# Editing a nanobody against a putative quinol monooxygenase

The target is a putative quinol monooxygenase from Alphaproteobacteria.

Target sequence: MFAVTVTFQVDPSQITPFKAAMRINAQSTLTQEEGCRQFDVCTTPERPSEVFLYEIYDNEAAFKSHMTTSHFEAFGQATKGMVISKDVKLFSEVQR

Starting nanobody, numbered sequentially: EVQLVESGGGLVQAGGSLRLSCVASGILSENDLLAWYRQPPGNERDWVATIQGGSISYADSVKGRFTVSRDNAKNTLYLQMNSLEPEDTATYYCWDYNRFIWGQGTLVTVSS

Modelled complex:
Amino acid sequence: MFAVTVTFQVDPSQITPFKAAMRINAQSTLTQEEGCRQFDVCTTPERPSEVFLYEIYDNEAAFKSHMTTSHFEAFGQATKGMVISKDVKLFSEVQR
Amino acid sequence: EVQLVESGGGLVQAGGSLRLSCVASGILSENDLLAWYRQPPGNERDWVATIQGGSISYADSVKGRFTVSRDNAKNTLYLQMNSLEPEDTATYYCWDYNRFIWGQGTLVTVSS
Repeated sequence: MFAVTVTFQVDPSQITPFKAAMRINAQSTLTQEEGCRQFDVCTTPERPSEVFLYEIYDNEAAFKSHMTTSHFEAFGQATKGMVISKDVKLFSEVQR
Repeated sequence: EVQLVESGGGLVQAGGSLRLSCVASGILSENDLLAWYRQPPGNERDWVATIQGGSISYADSVKGRFTVSRDNAKNTLYLQMNSLEPEDTATYYCWDYNRFIWGQGTLVTVSS
């Protein structure tokens, strides 16, 4: 298994449309990508403009294929200009 | 807005080598997830290699033949391609995951 964590800091004026686009992206990824096992979208009221993703893929290649999907491209286009920063970390070992 | 521009593509005979460059118009962070992808004619875009900080990974089809590197002072990502085969024929794209930006691509044609 291959884990990916992403932390977005989002423009506060655009957090609502960002979260709506992210919900679509998460659902499309889970339903259309056989290699995606888990895609959690995490938020907290204390940090209302922060969005955290926890993603699990079959392997690294499955994550890299996610980048070329039409739903990921649509997410990128829909959220253009909304993201202040994006931090990504990759984990090659996952123990459950 | 950062832009990515690939160069170095061309026609090469099988067994040959090429070096691709991807120049960014802005400053790239060491921790940015940067990648090379390629799109063979009539096919979908395939992952080639990824670099983030000191961590580098390759698709199985290019391991041992391709080497990715970066020069932070020049905001440039490189792909050294050795022992080229006709199946390596593709348009090669630079990808910045953090900024969600693809380059325009550079065509590599490997003749048999």

All structures and changes in binding described here come from prediction, and none has been measured.

## Design 1: Ser57Gly/Asn98Gln

Ser57Gly/Asn98Gln, in the nanobody's CDR2 and CDR3, is predicted to weaken binding greatly. In the parent, Ser57 hydrogen-bonds to target Glu60, and Asn98 to the backbone of target Lys86. Both bonds disappear, though binder Trp47 gains contact with target Ala61. Glycine has no hydroxyl to offer, and glutamine's extra methylene may carry the amide out of position. Either loss could be responsible, and the starting sequence remains the parent.

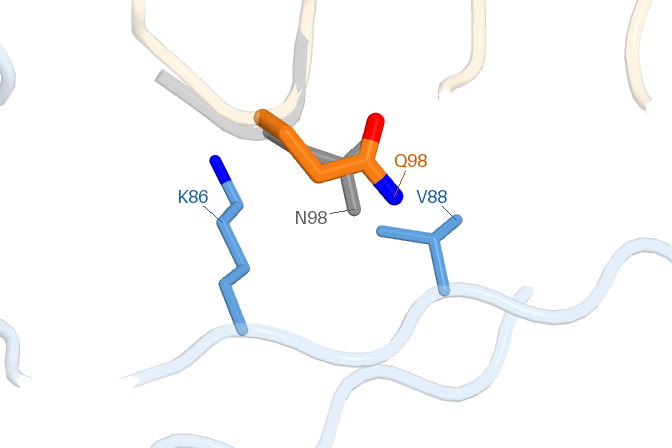
Asn98Gln beside target Lys86 and Val88, with the old side chain gray, the new one orange and target residues blue. Each close-up shows one of several predicted models, with close polar atoms joined by dashes; the discussion ignores those that don't recur across predictions.

## Design 2: Ile56Thr/Tyr97Leu

Ile56Thr/Tyr97Leu comes out ahead in the prediction and becomes the parent. In CDR3, Tyr97 lies against the target's helical residues Phe63, Met67 and Phe72 and its strand residues Lys86 and Val88. Leucine suits this largely nonpolar patch, keeping all but Phe63 and preserving the backbone hydrogen bond to Lys86. Binder Leu33 also loses target Val88.

Position 56, in CDR2, makes no lasting contact with either side chain. The contacts therefore don't explain the gain, and neither edit can be credited alone.

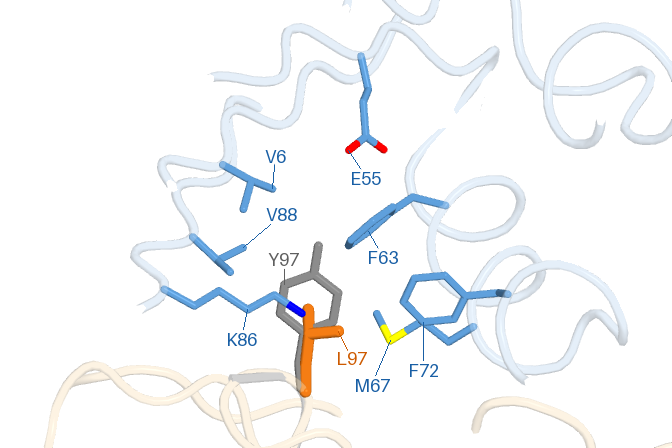
Tyr97Leu among target Phe63, Met67, Phe72, Lys86 and Val88.

## Design 3: Ser57Lys/Phe100Lys

The prediction puts Ser57Lys/Phe100Lys far behind the parent. Ser57 had bonded to target Glu60, while Phe100 in CDR3 rested on target Phe72, Glu73 and Gly76. A lysine near Glu60 sounds attractive, but the nanobody docks differently, with Lys57 forming a salt bridge to target Asp11 and Lys100 lying against target Arg47. Replacing a nonpolar ring with a charge may help dislodge the original arrangement.

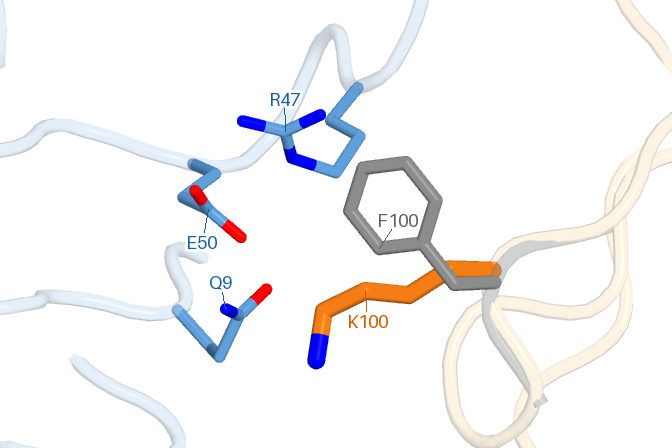
Phe100Lys near target Gln9, Arg47 and Glu50, with the parent overlaid on the variant's pose.

## Design 4: Asn98Leu

On its own, Asn98Leu is predicted to weaken binding sharply. Leucine is close to asparagine in size, but its side chain cannot hydrogen-bond to the backbone of target Lys86. The variant has no reliable placement on the target, so its contacts are unknown. Because the edit is isolated, it suggests that the small polar amide helps secure CDR3 to the target's strand.

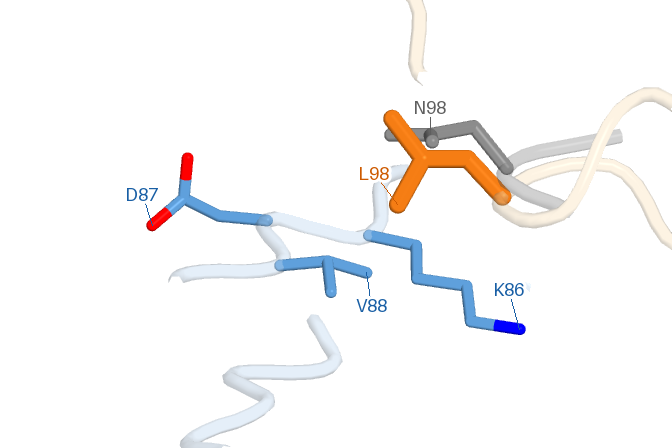
Asn98Leu overlaid on the parent's pose, beside target Lys86, Asp87 and Val88.

## Design 5: Asn98Gln/Phe100Ser

Asn98Gln/Phe100Ser comes out far behind in the prediction. The parent uses these CDR3 positions to bond to target Lys86 and cover the helix around target Phe72, whereas the variant's docking is too uncertain to interpret. Glutamine already lost that bond in design 1, and serine offers little of a phenyl ring's surface, so both attachments may suffer together.

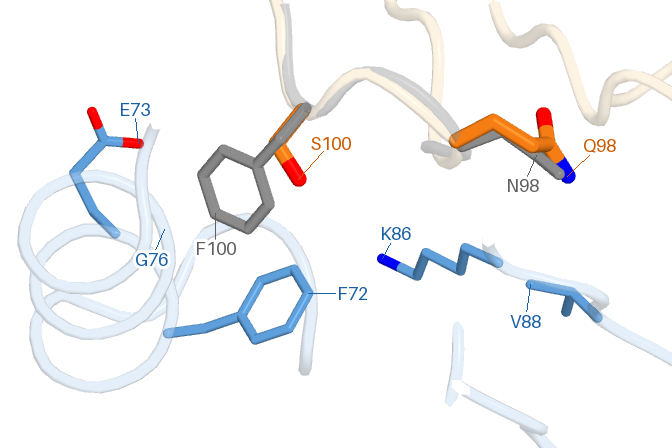
Asn98Gln/Phe100Ser overlaid on the parent's pose, with target Phe72, Glu73, Gly76, Lys86 and Val88.

## Design 6: Thr50Asp

Thr50Asp, in CDR2, leaves predicted binding essentially unchanged and is not kept. The parent's threonine rests against target Lys64 and hydrogen-bonds to it, and aspartate substitutes a salt bridge. Pairing charges does not automatically pay: the attraction may only just cover the cost of stripping water from a carboxylate and giving up threonine's packing.

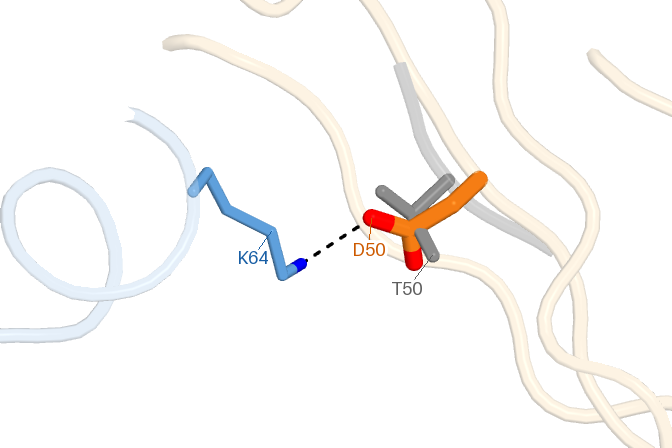
Thr50Asp next to target Lys64.

## Design 7: Leu97His/Asn98Tyr

With Leu97His/Asn98Tyr, binding is predicted to weaken greatly. The parent's Leu97 sits against target Met67, Phe72, Lys86 and Val88, and both edited positions hydrogen-bond to Lys86. No dependable complex emerges for the variant. Histidine may be too polar for the patch and tyrosine too bulky beside the strand, although design 4 suggests that losing Asn98 could be enough.

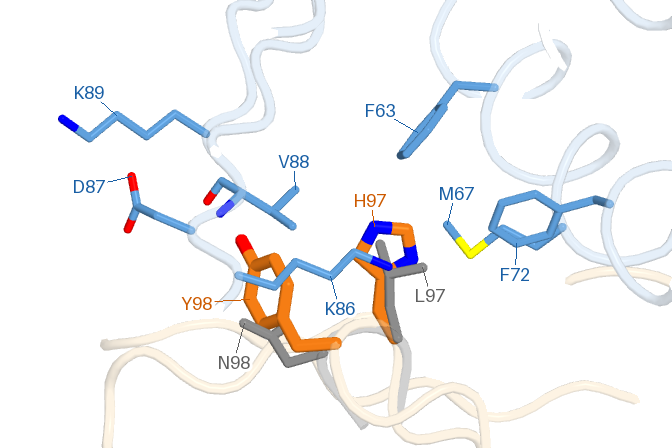
Leu97His/Asn98Tyr overlaid on the parent's pose, near target Phe63, Met67, Phe72 and Lys86 through Lys89.

## Design 8: Leu97Tyr/Phe100Met

Leu97Tyr/Phe100Met is predicted to strengthen binding, and this design becomes the parent. The restored Tyr97 reaches target Phe63 again. Met100 keeps target Phe72 and Gly76 while exchanging Glu73 for Phe75, and binder Trp47 picks up target Ala61.

A flexible, nonpolar methionine plausibly fits among these aromatic rings better than a rigid phenylalanine, but the edits are not tested separately. The parent now differs from the start by Ile56Thr/Phe100Met.

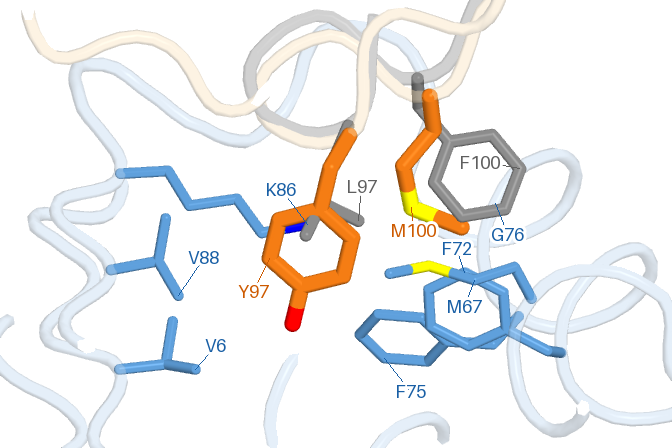
Leu97Tyr/Phe100Met with target Met67, Phe72, Phe75, Gly76, Lys86 and Val88.

## Design 9: Ser57Asn/Tyr97Phe

Ser57Asn/Tyr97Phe lands far behind the parent in the prediction. Asn57 still hydrogen-bonds to target Glu60, so the more visible change is in CDR3. Phe97 keeps its backbone bond and its contacts with target Phe63 and Met67, but trades packing against Phe72, Lys86 and Val88 for Lys64. Binder Met100 swaps target Gly76 for Lys86, and binder Trp47 loses target Ala61.

The ring seems to settle differently, although Asn57 may share the blame. Tyrosine's hydroxyl is unlikely to be indispensable, since leucine does without one in design 2.

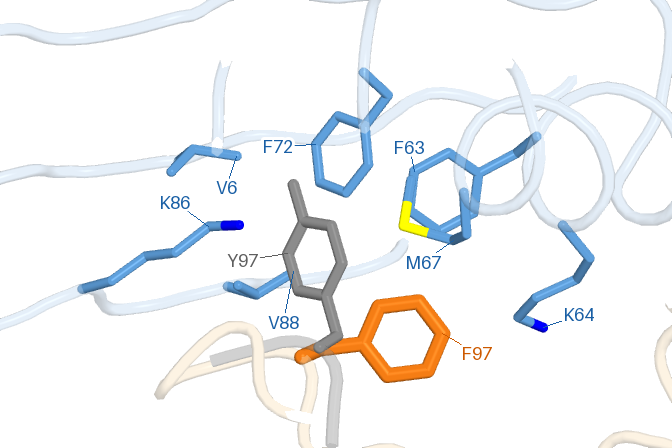
Tyr97Phe among target Phe63, Lys64, Met67, Phe72, Lys86 and Val88.

## Design 10: Thr50Trp/Trp95Phe

A large weakening of binding is predicted for Thr50Trp/Trp95Phe. Trp50 spreads across target Glu60, Lys64 and Leu90 but gives up threonine's hydrogen bond to Lys64. In CDR3, Phe95 touches target Met67 and Phe72 just as tryptophan did, with a smaller ring. Crowding at 50, the missing bond or thinner coverage at 95 could each contribute.

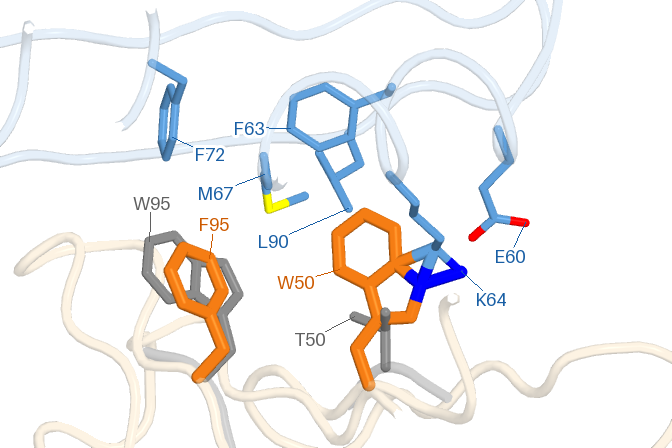
Thr50Trp/Trp95Phe with target Glu60, Phe63, Lys64, Met67, Phe72 and Leu90.

## Design 11: Thr50Glu/Gln52Ile

The CDR2 pair Thr50Glu/Gln52Ile comes out far behind in the prediction. Glu50 forms a salt bridge with target Lys64, but also brings its negative charge close to target Glu60. Ile52 cannot replace glutamine's hydrogen bond to the backbone of target Val88 and only grazes that residue. Binder Trp47 also loses target Glu60 and Ala61. Repulsion and lost contacts together probably outweigh the new charge pair.

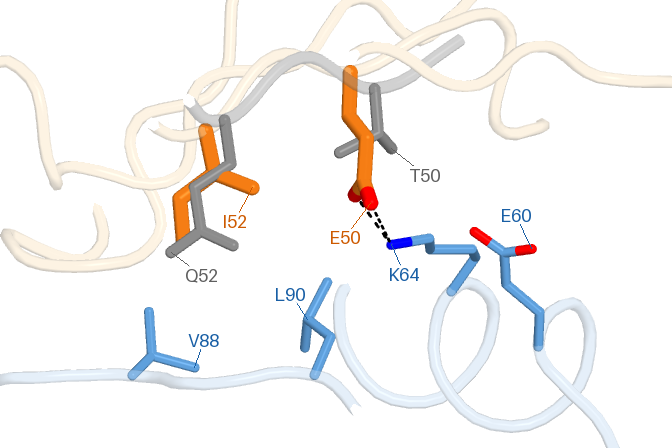
Thr50Glu/Gln52Ile near target Glu60, Lys64, Val88 and Leu90.

## Design 12: Thr50Ser

Thr50Ser is predicted to strengthen binding and is carried into the parent. Serine keeps the hydrogen bond to target Lys64 while shedding threonine's methyl group and its packing against that lysine. Here the gain belongs to a single edit. No added contact accounts for it, but an unbranched side chain may let the hydroxyl meet Lys64 with less strain.

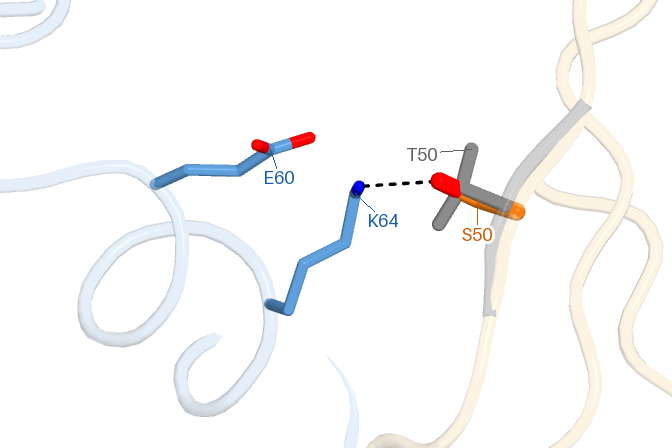
Thr50Ser beside target Glu60 and Lys64.

## Design 13: Ser50Asp

Ser50Asp falls behind the parent in the prediction. The hydrogen bond to target Lys64 becomes a salt bridge, but the carboxylate sits near target Glu60. Binder Leu33, Trp47 and Tyr97 lose target Phe63, Ala61 and Phe72 respectively, while binder Met100 gains target Lys86.

This agrees with design 6, where aspartate only matches threonine, which serine then beats. With opposite charges side by side on the target, a neutral hydroxyl seems able to engage one without repelling the other.

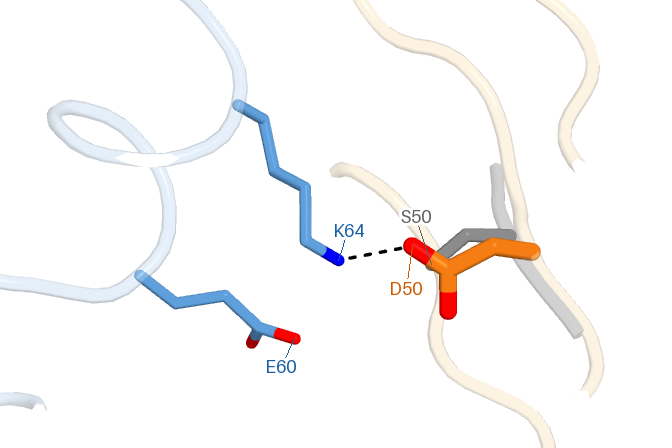
Ser50Asp beside target Glu60 and Lys64.

## Design 14: Trp95Gln/Tyr97Lys

Binding is predicted to weaken severely with Trp95Gln/Tyr97Lys. In the parent, both CDR3 rings cover target Met67 and Phe72, and Tyr97 extends to the target's strand. The variant cannot be placed with any confidence. A likely reason is that an amide and a charged amine are poor substitutes for aromatic surface on a hydrophobic patch.

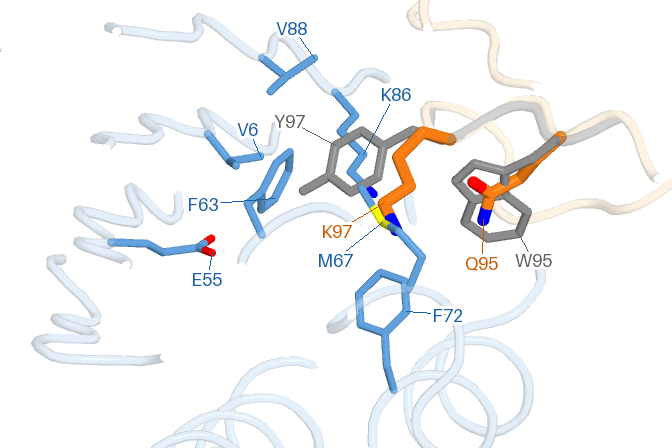
Trp95Gln/Tyr97Lys overlaid on the parent's pose, among target Phe63, Met67, Phe72, Lys86 and Val88.

## Design 15: Ser57Tyr/Tyr97Glu

Ser57Tyr/Tyr97Glu comes out behind by a wide margin in the prediction. Tyr57 leans on target Glu60 without serine's hydrogen bond. Glu97 keeps the backbone bond and adds a salt bridge to target Lys86, but loses target Phe63 and Phe72. Binder Leu33, Tyr37 and Trp47 also lose target Phe63, Met67 and Ala61 respectively, although binder Met100 gains target Lys86. The salt bridge appears too little to offset the lost packing and hydrogen bond.

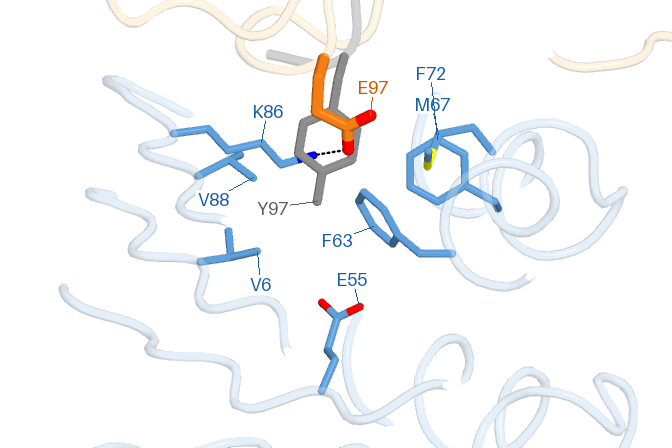
Tyr97Glu among target Phe63, Met67, Phe72, Lys86 and Val88.

## Design 16: Leu33Arg/Tyr97Met

Leu33Arg/Tyr97Met is predicted to weaken binding greatly. Leu33, in CDR1, rests on target Phe63 and Leu90 in the parent, sharing Phe63 with binder Tyr97. The variant yields no trustworthy binding geometry. Arginine would put a long, charged side chain on a nonpolar surface, which makes it a plausible culprit, but its effect cannot be separated from that of Met97.

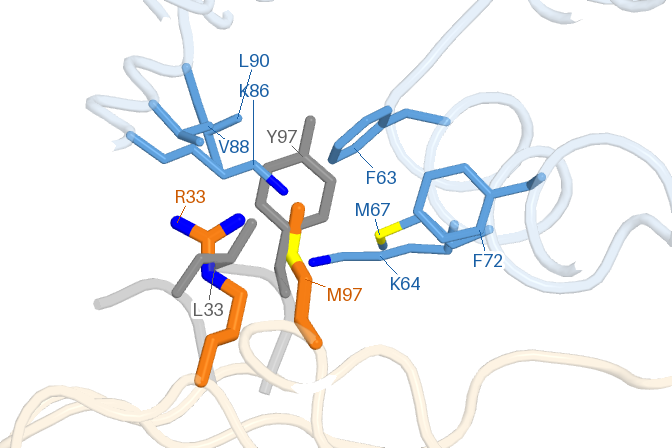
Leu33Arg/Tyr97Met overlaid on the parent's pose, near target Phe63, Met67, Phe72, Val88 and Leu90.

## The final nanobody

The best overall is design 12, which carries Thr50Ser/Ile56Thr/Phe100Met. It comes out far ahead of the start in the prediction, and its interface is modelled with confidence.

Final sequence: EVQLVESGGGLVQAGGSLRLSCVASGILSENDLLAWYRQPPGNERDWVASIQGGSTSYADSVKGRFTVSRDNAKNTLYLQMNSLEPEDTATYYCWDYNRMIWGQGTLVTVSS

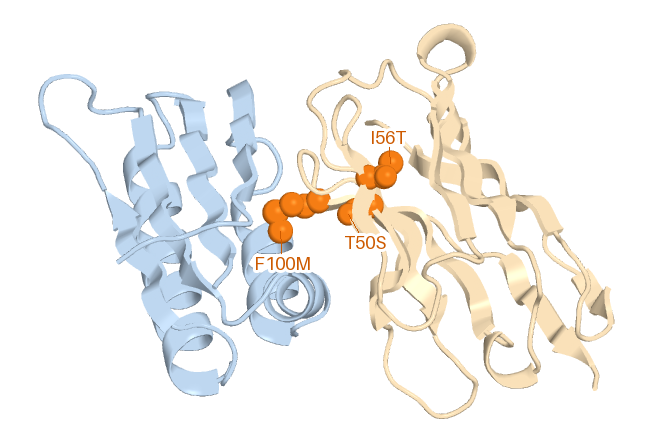
The final complex, with the target pale blue, the nanobody pale orange and the side chains changed by Thr50Ser/Ile56Thr/Phe100Met as orange spheres.

## What this target wants from a binder

The predictions favor nonpolar coverage of target Phe63, Met67, Phe72, Phe75, Val88 and Leu90, supplied by binder Leu33, Trp95, Tyr97 and Met100. Leucine is also workable at 97. The binder's framework adds Tyr37, Arg45, Trp47 and Trp102 along the target helix from Glu60 to Thr68, and Glu1 pairs with target Lys80, though no edit tests these.

Around that patch, the predictions favor neutral hydrogen-bonding side chains on the binder: Ser50 for target Lys64, Ser57 for target Glu60, and Gln52 and Asn98 for the target backbone at Val88 and Lys86. Single edits directly support Ser50 and Asn98. The other preferences rest on paired edits, as does Thr56, which has no steady contact.

The predictions argue against replacing Asn98, putting bulk or negative charge in place of Ser50, and introducing charged or strongly polar residues at binder positions 33, 95, 97 or 100. No design whose edit creates a salt bridge comes out ahead, so on this surface they favor preserving nonpolar packing and well-placed neutral hydrogen bonds.